# Shaping a minibinder against octanoyltransferase

The target is an octanoyltransferase from Alphaproteobacteria. Its site combines an exposed strand edge, a hydrophobic patch and several basic side chains, which the 94-residue binder meets mainly with its second helix and fourth strand.

Target sequence: MMSTKISTQFVRTLFVPYLDAVYEMELHVDAIIHKGGHDKIWFLEHESVYTKGSSAKEADLLNPIFPVYETGRGGQFTYHGPGQLMVYCIFDLHRYKKDIKAYIQALEKWIILFLKELRIDAFVHDGHVGVWVMHKGCKKKIAAIGVRLKKWVAWHGFCLNINPDLSHYQGIVPCGIKDAGVTSLSELGIKVSRESVEDMLQMTFQEIDFFNV

Starting binder: MSFESFVLIPENAKNSDIADDLIDFVRSEYGLPREFLDNDGGSRFLSVRELDDSPTPQFLITARDDLMDVLNEFLDRLEEDGEDYEIDFVDPDR

A model of the two together, with the target as the first chain:
Amino acid sequence: MMSTKISTQFVRTLFVPYLDAVYEMELHVDAIIHKGGHDKIWFLEHESVYTKGSSAKEADLLNPIFPVYETGRGGQFTYHGPGQLMVYCIFDLHRYKKDIKAYIQALEKWIILFLKELRIDAFVHDGHVGVWVMHKGCKKKIAAIGVRLKKWVAWHGFCLNINPDLSHYQGIVPCGIKDAGVTSLSELGIKVSRESVEDMLQMTFQEIDFFNV
Amino acid sequence: MSFESFVLIPENAKNSDIADDLIDFVRSEYGLPREFLDNDGGSRFLSVRELDDSPTPQFLITARDDLMDVLNEFLDRLEEDGEDYEIDFVDPDR
Repeated sequence: MMSTKISTQFVRTLFVPYLDAVYEMELHVDAIIHKGGHDKIWFLEHESVYTKGSSAKEADLLNPIFPVYETGRGGQFTYHGPGQLMVYCIFDLHRYKKDIKAYIQALEKWIILFLKELRIDAFVHDGHVGVWVMHKGCKKKIAAIGVRLKKWVAWHGFCLNINPDLSHYQGIVPCGIKDAGVTSLSELGIKVSRESVEDMLQMTFQEIDFFNV
Repeated sequence: MSFESFVLIPENAKNSDIADDLIDFVRSEYGLPREFLDNDGGSRFLSVRELDDSPTPQFLITARDDLMDVLNEFLDRLEEDGEDYEIDFVDPDR
């Protein structure tokens, strides 16, 4: 007997207002829970915002020059804005493995594999979520991961710094890590378009064992 | 030993029973004594801390890595029982 697979839908949008994106994700999560909708990977950018995750501390909000939204995603404060690629991942984990840790590790492996294709050695920082590189002798975060889960449907996902204005991070303590910085592909000397990054992420996604069931 | 952190958000905002149920489930599955948590909701296996600044009850759970299969089973039982909750994965507090 042949099983029927629901394929992952890849969607690319230029810019989406932050609250609109959150609302669309929640509608899609509801559709998956009640109607069996497709898994989705949604590529987009936001105009500059700060977001406050569920474990954020008020002391980490320093000098915010952009709107601050309280979110339902995991994590602390972060920045989103032009040059940062949002990769919203909406997956029904019943279709793969009902294992929260394995899912997070799959996102980390995917980002690391993508960066390896750009000849960038990246790693997971023990005790911290996200993907890190060494730059000028310091550990710096290049991708931030935040996941929310309801009835084994995951949403939010990760963001990747292509070429944002990194000075915008000065309004917050990013991810609650006071002695660690952030970086970008541009700061590492990698000149690549958003479209090329999206294509490479879509290609490398196919290699991640967690999603190949 | 590695730890994983997440925030457990019961959908019924005033109900903290789901956090107590998690503690009891972990205790039962590991055969731990009833008093295995300290007064601050922590042990070397599991730490549970209510987040102060949330308008609804939210619990920061930090669990030793070898408890993750037990936590996955707990979440599976919540779904089977029709309980509504949300989980945010976060960095552990320092």

All structures and binding outcomes here are computational estimates, and none has been measured. Each variant is compared with the working design, the best so far. Substitutions are always in the binder.

## 1. Position 72

Problem: What happens on changing asparagine 72 to phenylalanine, in the second helix?

Solution: Predicted affinity decreases. Asn72 hydrogen-bonds to target Asp99 and the backbone of target Ile100. A bulky ring cannot make these bonds, which may explain why the variant finds no reliable pose. It is dropped.

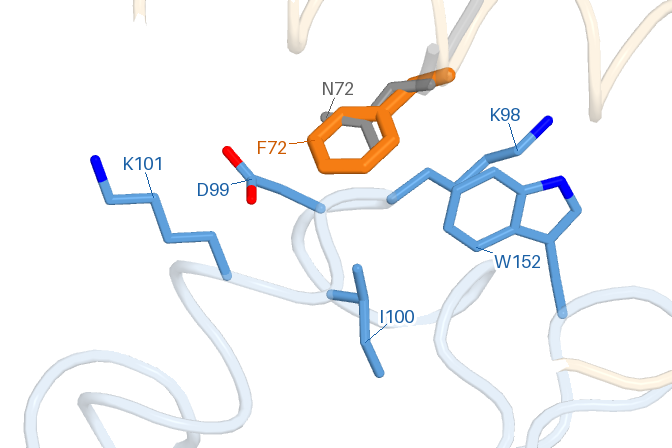
Asparagine 72 to phenylalanine near target Asp99, Ile100 and Trp152, with the old side chain gray, the new orange and target residues blue. Dashes in these pictures mark polar contacts in a single prediction; only those that persist from model to model count as bonds in the text.

## 2. Positions 11 and 72

Problem: What about glutamate 11 to glutamine, in a loop, with asparagine 72 to aspartate?

Solution: Predicted affinity holds steady. Asp72 keeps the bond to the target's Ile100 backbone, perhaps enough to tolerate a like charge beside target Asp99. Position 11 loses only a glancing contact. Neither substitution is kept.

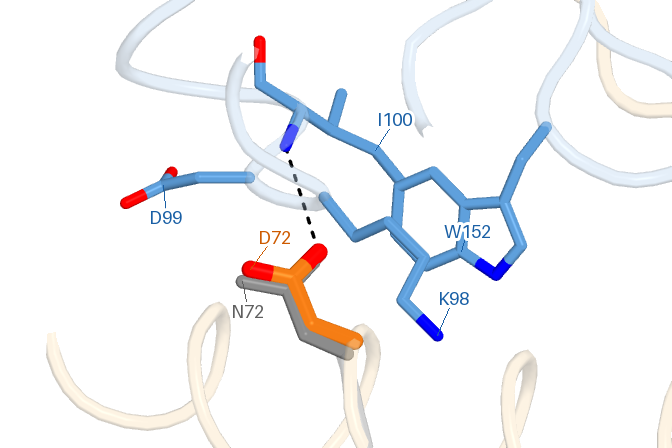
Asparagine 72 to aspartate near target Asp99, Ile100 and Trp152.

## 3. Position 79

Problem: How does glutamate 79 to leucine, in the second helix, fare?

Solution: The modelled interaction gets weaker, and the variant is dropped. Glu79 hydrogen-bonds to target His94 and rests against target Trp152. With leucine no dependable pose emerges, suggesting that this spot prefers a polar group.

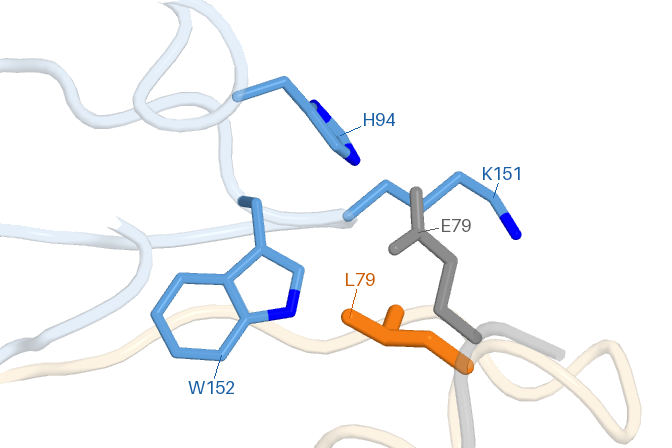
Glutamate 79 to leucine, overlaid on the earlier pose near target His94, Lys151 and Trp152.

## 4. Positions 75 and 84

Problem: What follows from leucine 75 to lysine, in the helix, with aspartate 84 to glutamate, in a loop?

Solution: Predicted affinity decreases sharply, and both are discarded. Leu75 lies against target Ile100 and Trp152, while Asp84 forms a salt bridge with target Lys151. Charge on a hydrophobic patch is the likelier culprit, but the pose is uncertain and the substitutions are not separated.

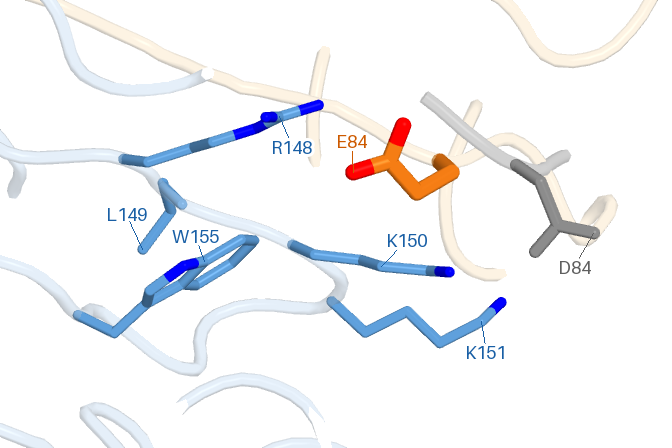
Aspartate 84 to glutamate, overlaid on the earlier pose near target Lys150 and Lys151.

## 5. Position 79

Problem: What does glutamate 79 to glutamine do?

Solution: The modelled interaction is essentially unchanged. Gln79 gives up target His94 but hydrogen-bonds to target Trp152 and touches target Lys151. Given the leucine result, polarity seems to matter more than charge. The working design retains Glu79.

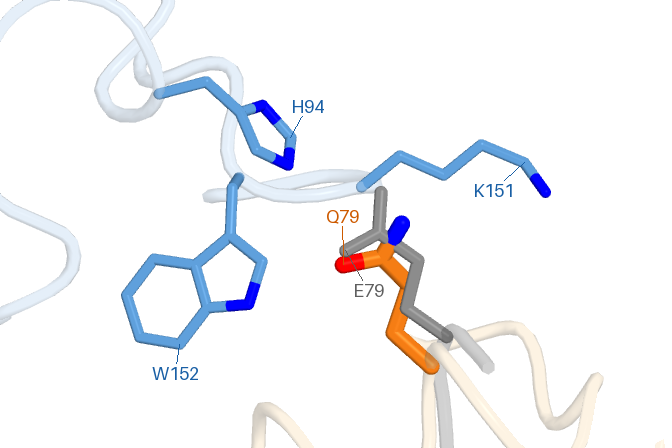
Glutamate 79 to glutamine near target His94, Lys151 and Trp152.

## 6. Positions 76 and 92

Problem: What comes of aspartate 76 to threonine, in the helix, with proline 92 to serine, in the tail?

Solution: Predicted affinity increases, and both enter the working design. Position 76 trades a salt bridge with target Lys98 for a hydrogen bond to target Trp152. Position 92 leaves target Gly127 and just brushes target His128. The new bond or a freer tail could be responsible.

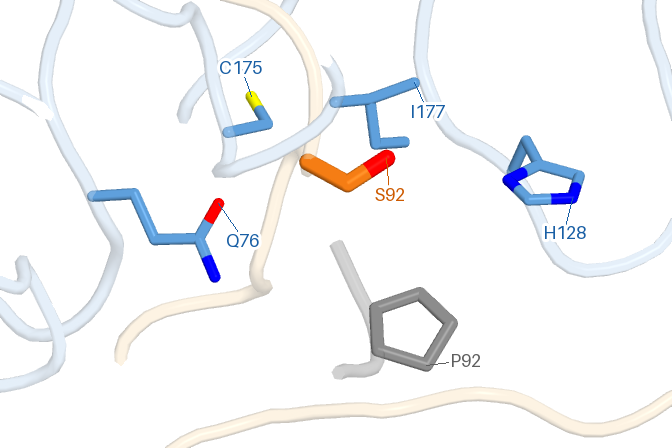
Proline 92 to serine near target His128, with the old binder overlaid on the new pose.

## 7. Positions 86 and 90

Problem: How does the binder respond to glutamate 86 to glutamine, in the fourth strand, with valine 90 to alanine, just beyond it?

Solution: Little changes in predicted affinity. A hydrogen bond replaces position 86's salt bridge with target Arg148, and Ala90 loses valine's contact with target Gly75. Neither original contact appears essential, but the variant is not adopted.

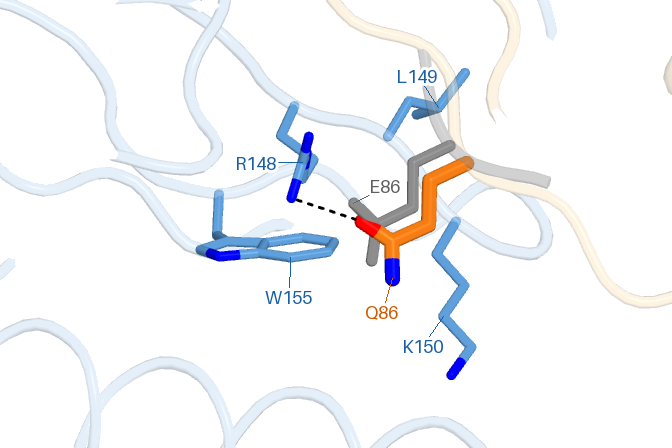
Glutamate 86 to glutamine near target Arg148 and Lys150.

## 8. Positions 4 and 72

Problem: What about glutamate 4 to serine, in the first strand, with asparagine 72 to leucine?

Solution: The modelled interaction gets weaker, so both are dropped. Ser4 hydrogen-bonds to target Lys101 in place of a salt bridge. Leu72 still touches target Asp99 but loses asparagine's hydrogen bonds. This fits a polar preference at 72, though Ser4 may contribute.

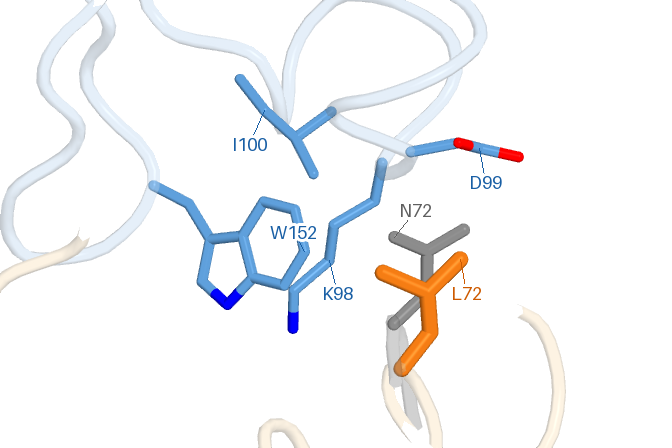
Asparagine 72 to leucine near target Asp99, Ile100 and Trp152.

## 9. Positions 87 and 93

Problem: What results from isoleucine 87 to leucine, in the fourth strand, with aspartate 93 to tyrosine, in the tail?

Solution: Predicted affinity decreases, and the pair is set aside. Leu87 preserves the backbone bond to target Leu149 and adds packing against it and target Ile100. Position 93 only grazes the target with either residue. These contacts do not explain the loss.

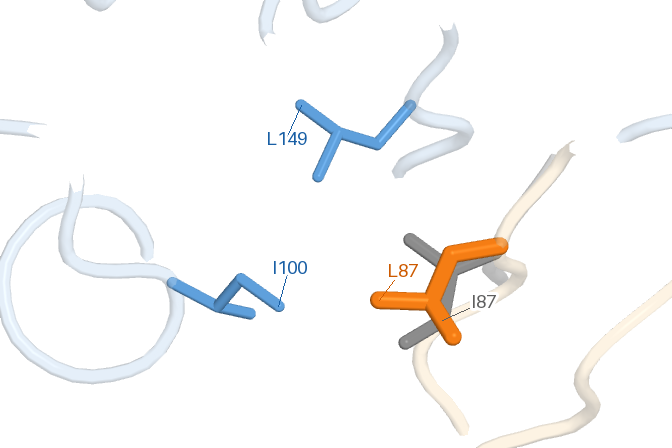
Isoleucine 87 to leucine near target Ile100 and Leu149.

## 10. Positions 4 and 94

Problem: What is the effect of glutamate 4 to leucine with arginine 94 to tyrosine, the binder's last residue?

Solution: The modelled interaction stays about level. Leu4 touches target Lys101 without the salt bridge, while Tyr94 gains contact with target Ser55 and Gln76. These changes may cancel, or both may matter little. Neither is carried forward.

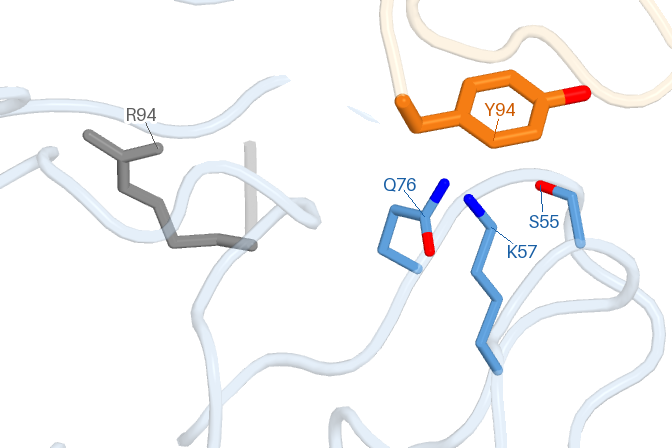
Arginine 94 to tyrosine near target Ser55 and Gln76, with the old binder overlaid on the new pose.

## 11. Positions 85 and 88

Problem: How do tyrosine 85 to tryptophan and aspartate 88 to glutamate, both in the fourth strand, fare?

Solution: The modelled interaction gets stronger, and both are kept. Trp85 settles against target Leu149 and Trp152, which tyrosine hardly reaches. The longer Glu88 retains the salt bridge with target Arg148 and adds a hydrogen bond to the target's Arg73 backbone. Extra reach at either position could explain the gain.

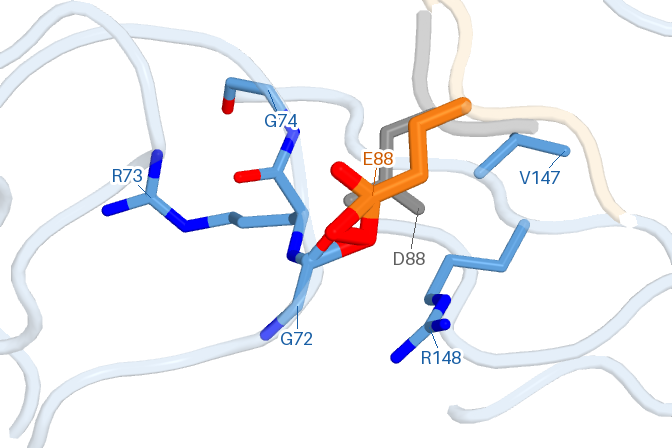
Aspartate 88 to glutamate near target Gly72, Arg73, Gly74 and Arg148.

## 12. Positions 16 and 89

Problem: What follows from serine 16 to threonine, in a loop, with phenylalanine 89 to leucine, in the fourth strand?

Solution: Predicted affinity increases, and both join the working design. Position 16 makes no lasting target contact. Leu89 keeps the backbone bond to target Val147 and now packs against that residue, leaving target Ile100, which binder Phe6 picks up. The smaller side chain may fit better, though it is not tested alone.

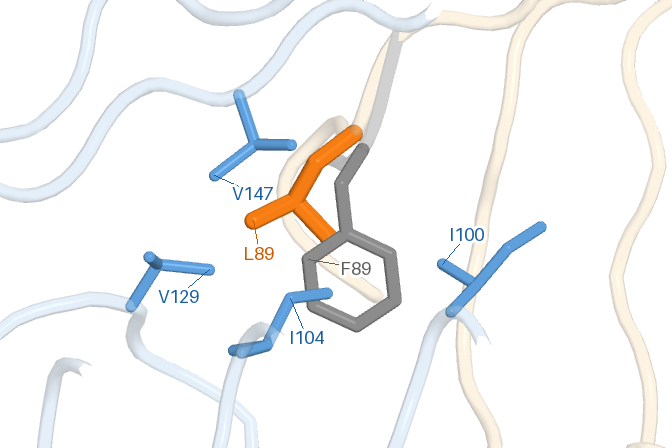
Phenylalanine 89 to leucine among target Ile100, Ile104, Val129 and Val147.

## 13. Positions 65 and 79

Problem: What happens with aspartate 65 to serine and glutamate 79 to arginine, both in the second helix?

Solution: The modelled interaction gets much weaker, and neither is kept. Ser65 loses the salt bridge with target Lys101. Arg79 loses the bond to target His94 and brings positive charge beside target Lys151. Both plausibly suit this basic surface poorly, and binder Leu75 also loses touch with target Trp152.

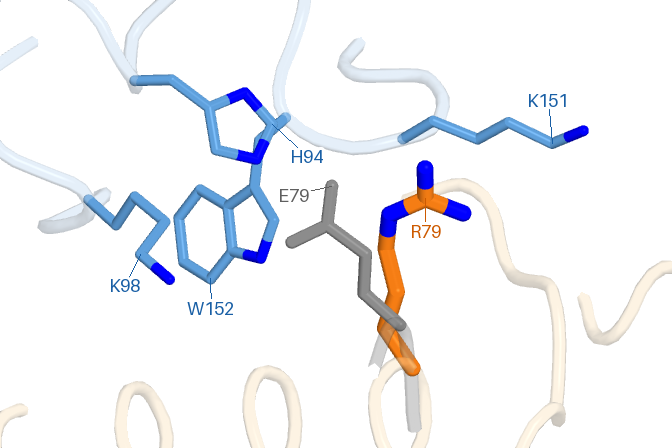
Glutamate 79 to arginine near target His94, Lys98 and Lys151.

## 14. Positions 79 and 85

Problem: What about glutamate 79 to tyrosine with tryptophan 85 to glutamine?

Solution: Predicted affinity decreases steeply, and the variant is discarded. Gln85 loses tryptophan's packing against target Leu149 and Trp152. Tyr79 leaves target His94 for the backbone of target Leu149 and Lys151. The binder sits differently, and the new bonds apparently fail to compensate.

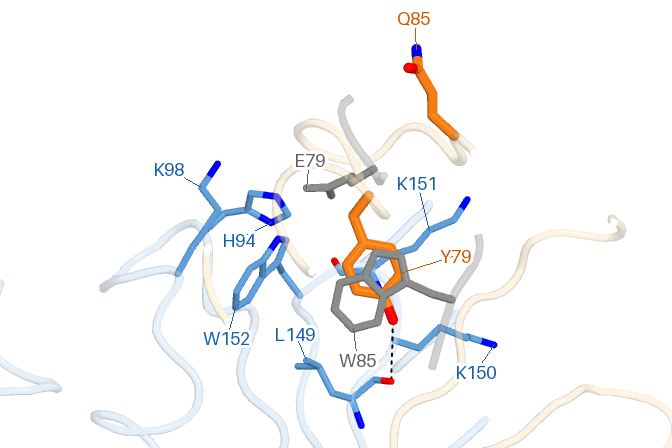
Glutamate 79 to tyrosine and tryptophan 85 to glutamine near target His94, Leu149, Lys151 and Trp152.

## 15. Position 87

Problem: What does isoleucine 87 to leucine do alone?

Solution: The modelled interaction gets stronger, and Leu87 is kept. Its contacts with target Ile100 and Leu149 match isoleucine's, but binder Met68 and Leu71 now also reach target Ile100, suggesting snugger packing. Variant 9's loss may therefore reflect Tyr93 or the different neighbouring residues then present.

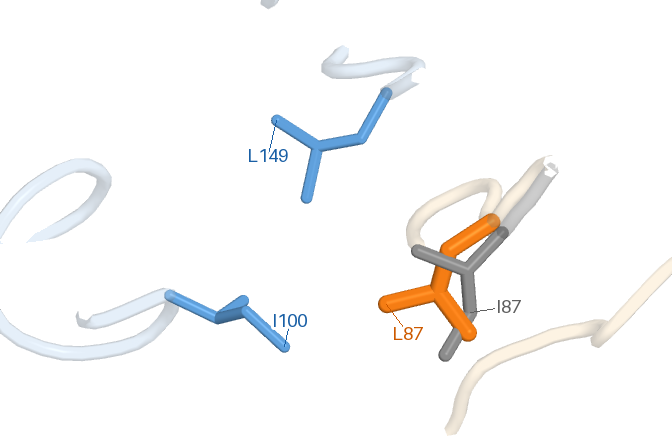
Isoleucine 87 to leucine beside target Ile100 and Leu149.

## What the predictions favor

The best design carries Thr16, Thr76, Trp85, Leu87, Glu88, Leu89 and Ser92. Its predicted affinity is far above the starting binder's, and its interface is modelled with confidence.

Final binder: MSFESFVLIPENAKNTDIADDLIDFVRSEYGLPREFLDNDGGSRFLSVRELDDSPTPQFLITARDDLMDVLNEFLTRLEEDGEDWELELVDSDR

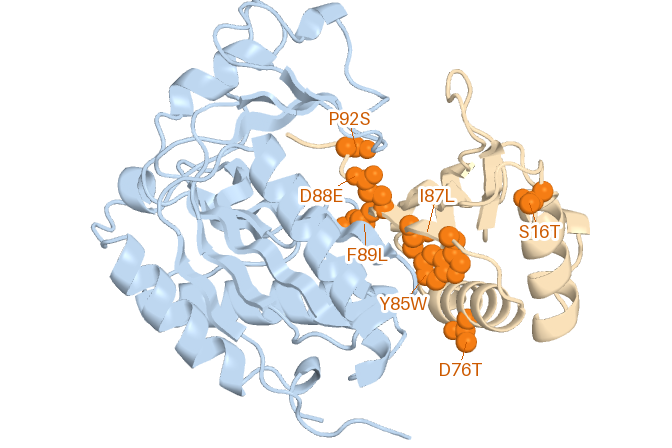
The final complex, with the target pale blue, the binder pale orange and side chains that differ from the start as orange spheres.

The predictions favor a binder strand whose backbone pairs with target Leu149 and Val147, with leucines at 87 and 89 and a large aromatic at 85. Binder Phe6, Met68, Leu71 and Leu75 complete the hydrophobic cover over target Ile100, Ile104 and Trp152.

Around this core, the favored design places acids at binder positions 65, 84 and 88, facing target Lys101, Lys151 and Arg148. Position 72 suits asparagine or aspartate, while 79 and 86 accept glutamate or glutamine.

The predictions argue against hydrophobic side chains at 72 and leucine at 79. On evidence from paired substitutions, they also discourage positive charge at 75 or 79, removing the acid at 65 and giving up the aromatic at 85.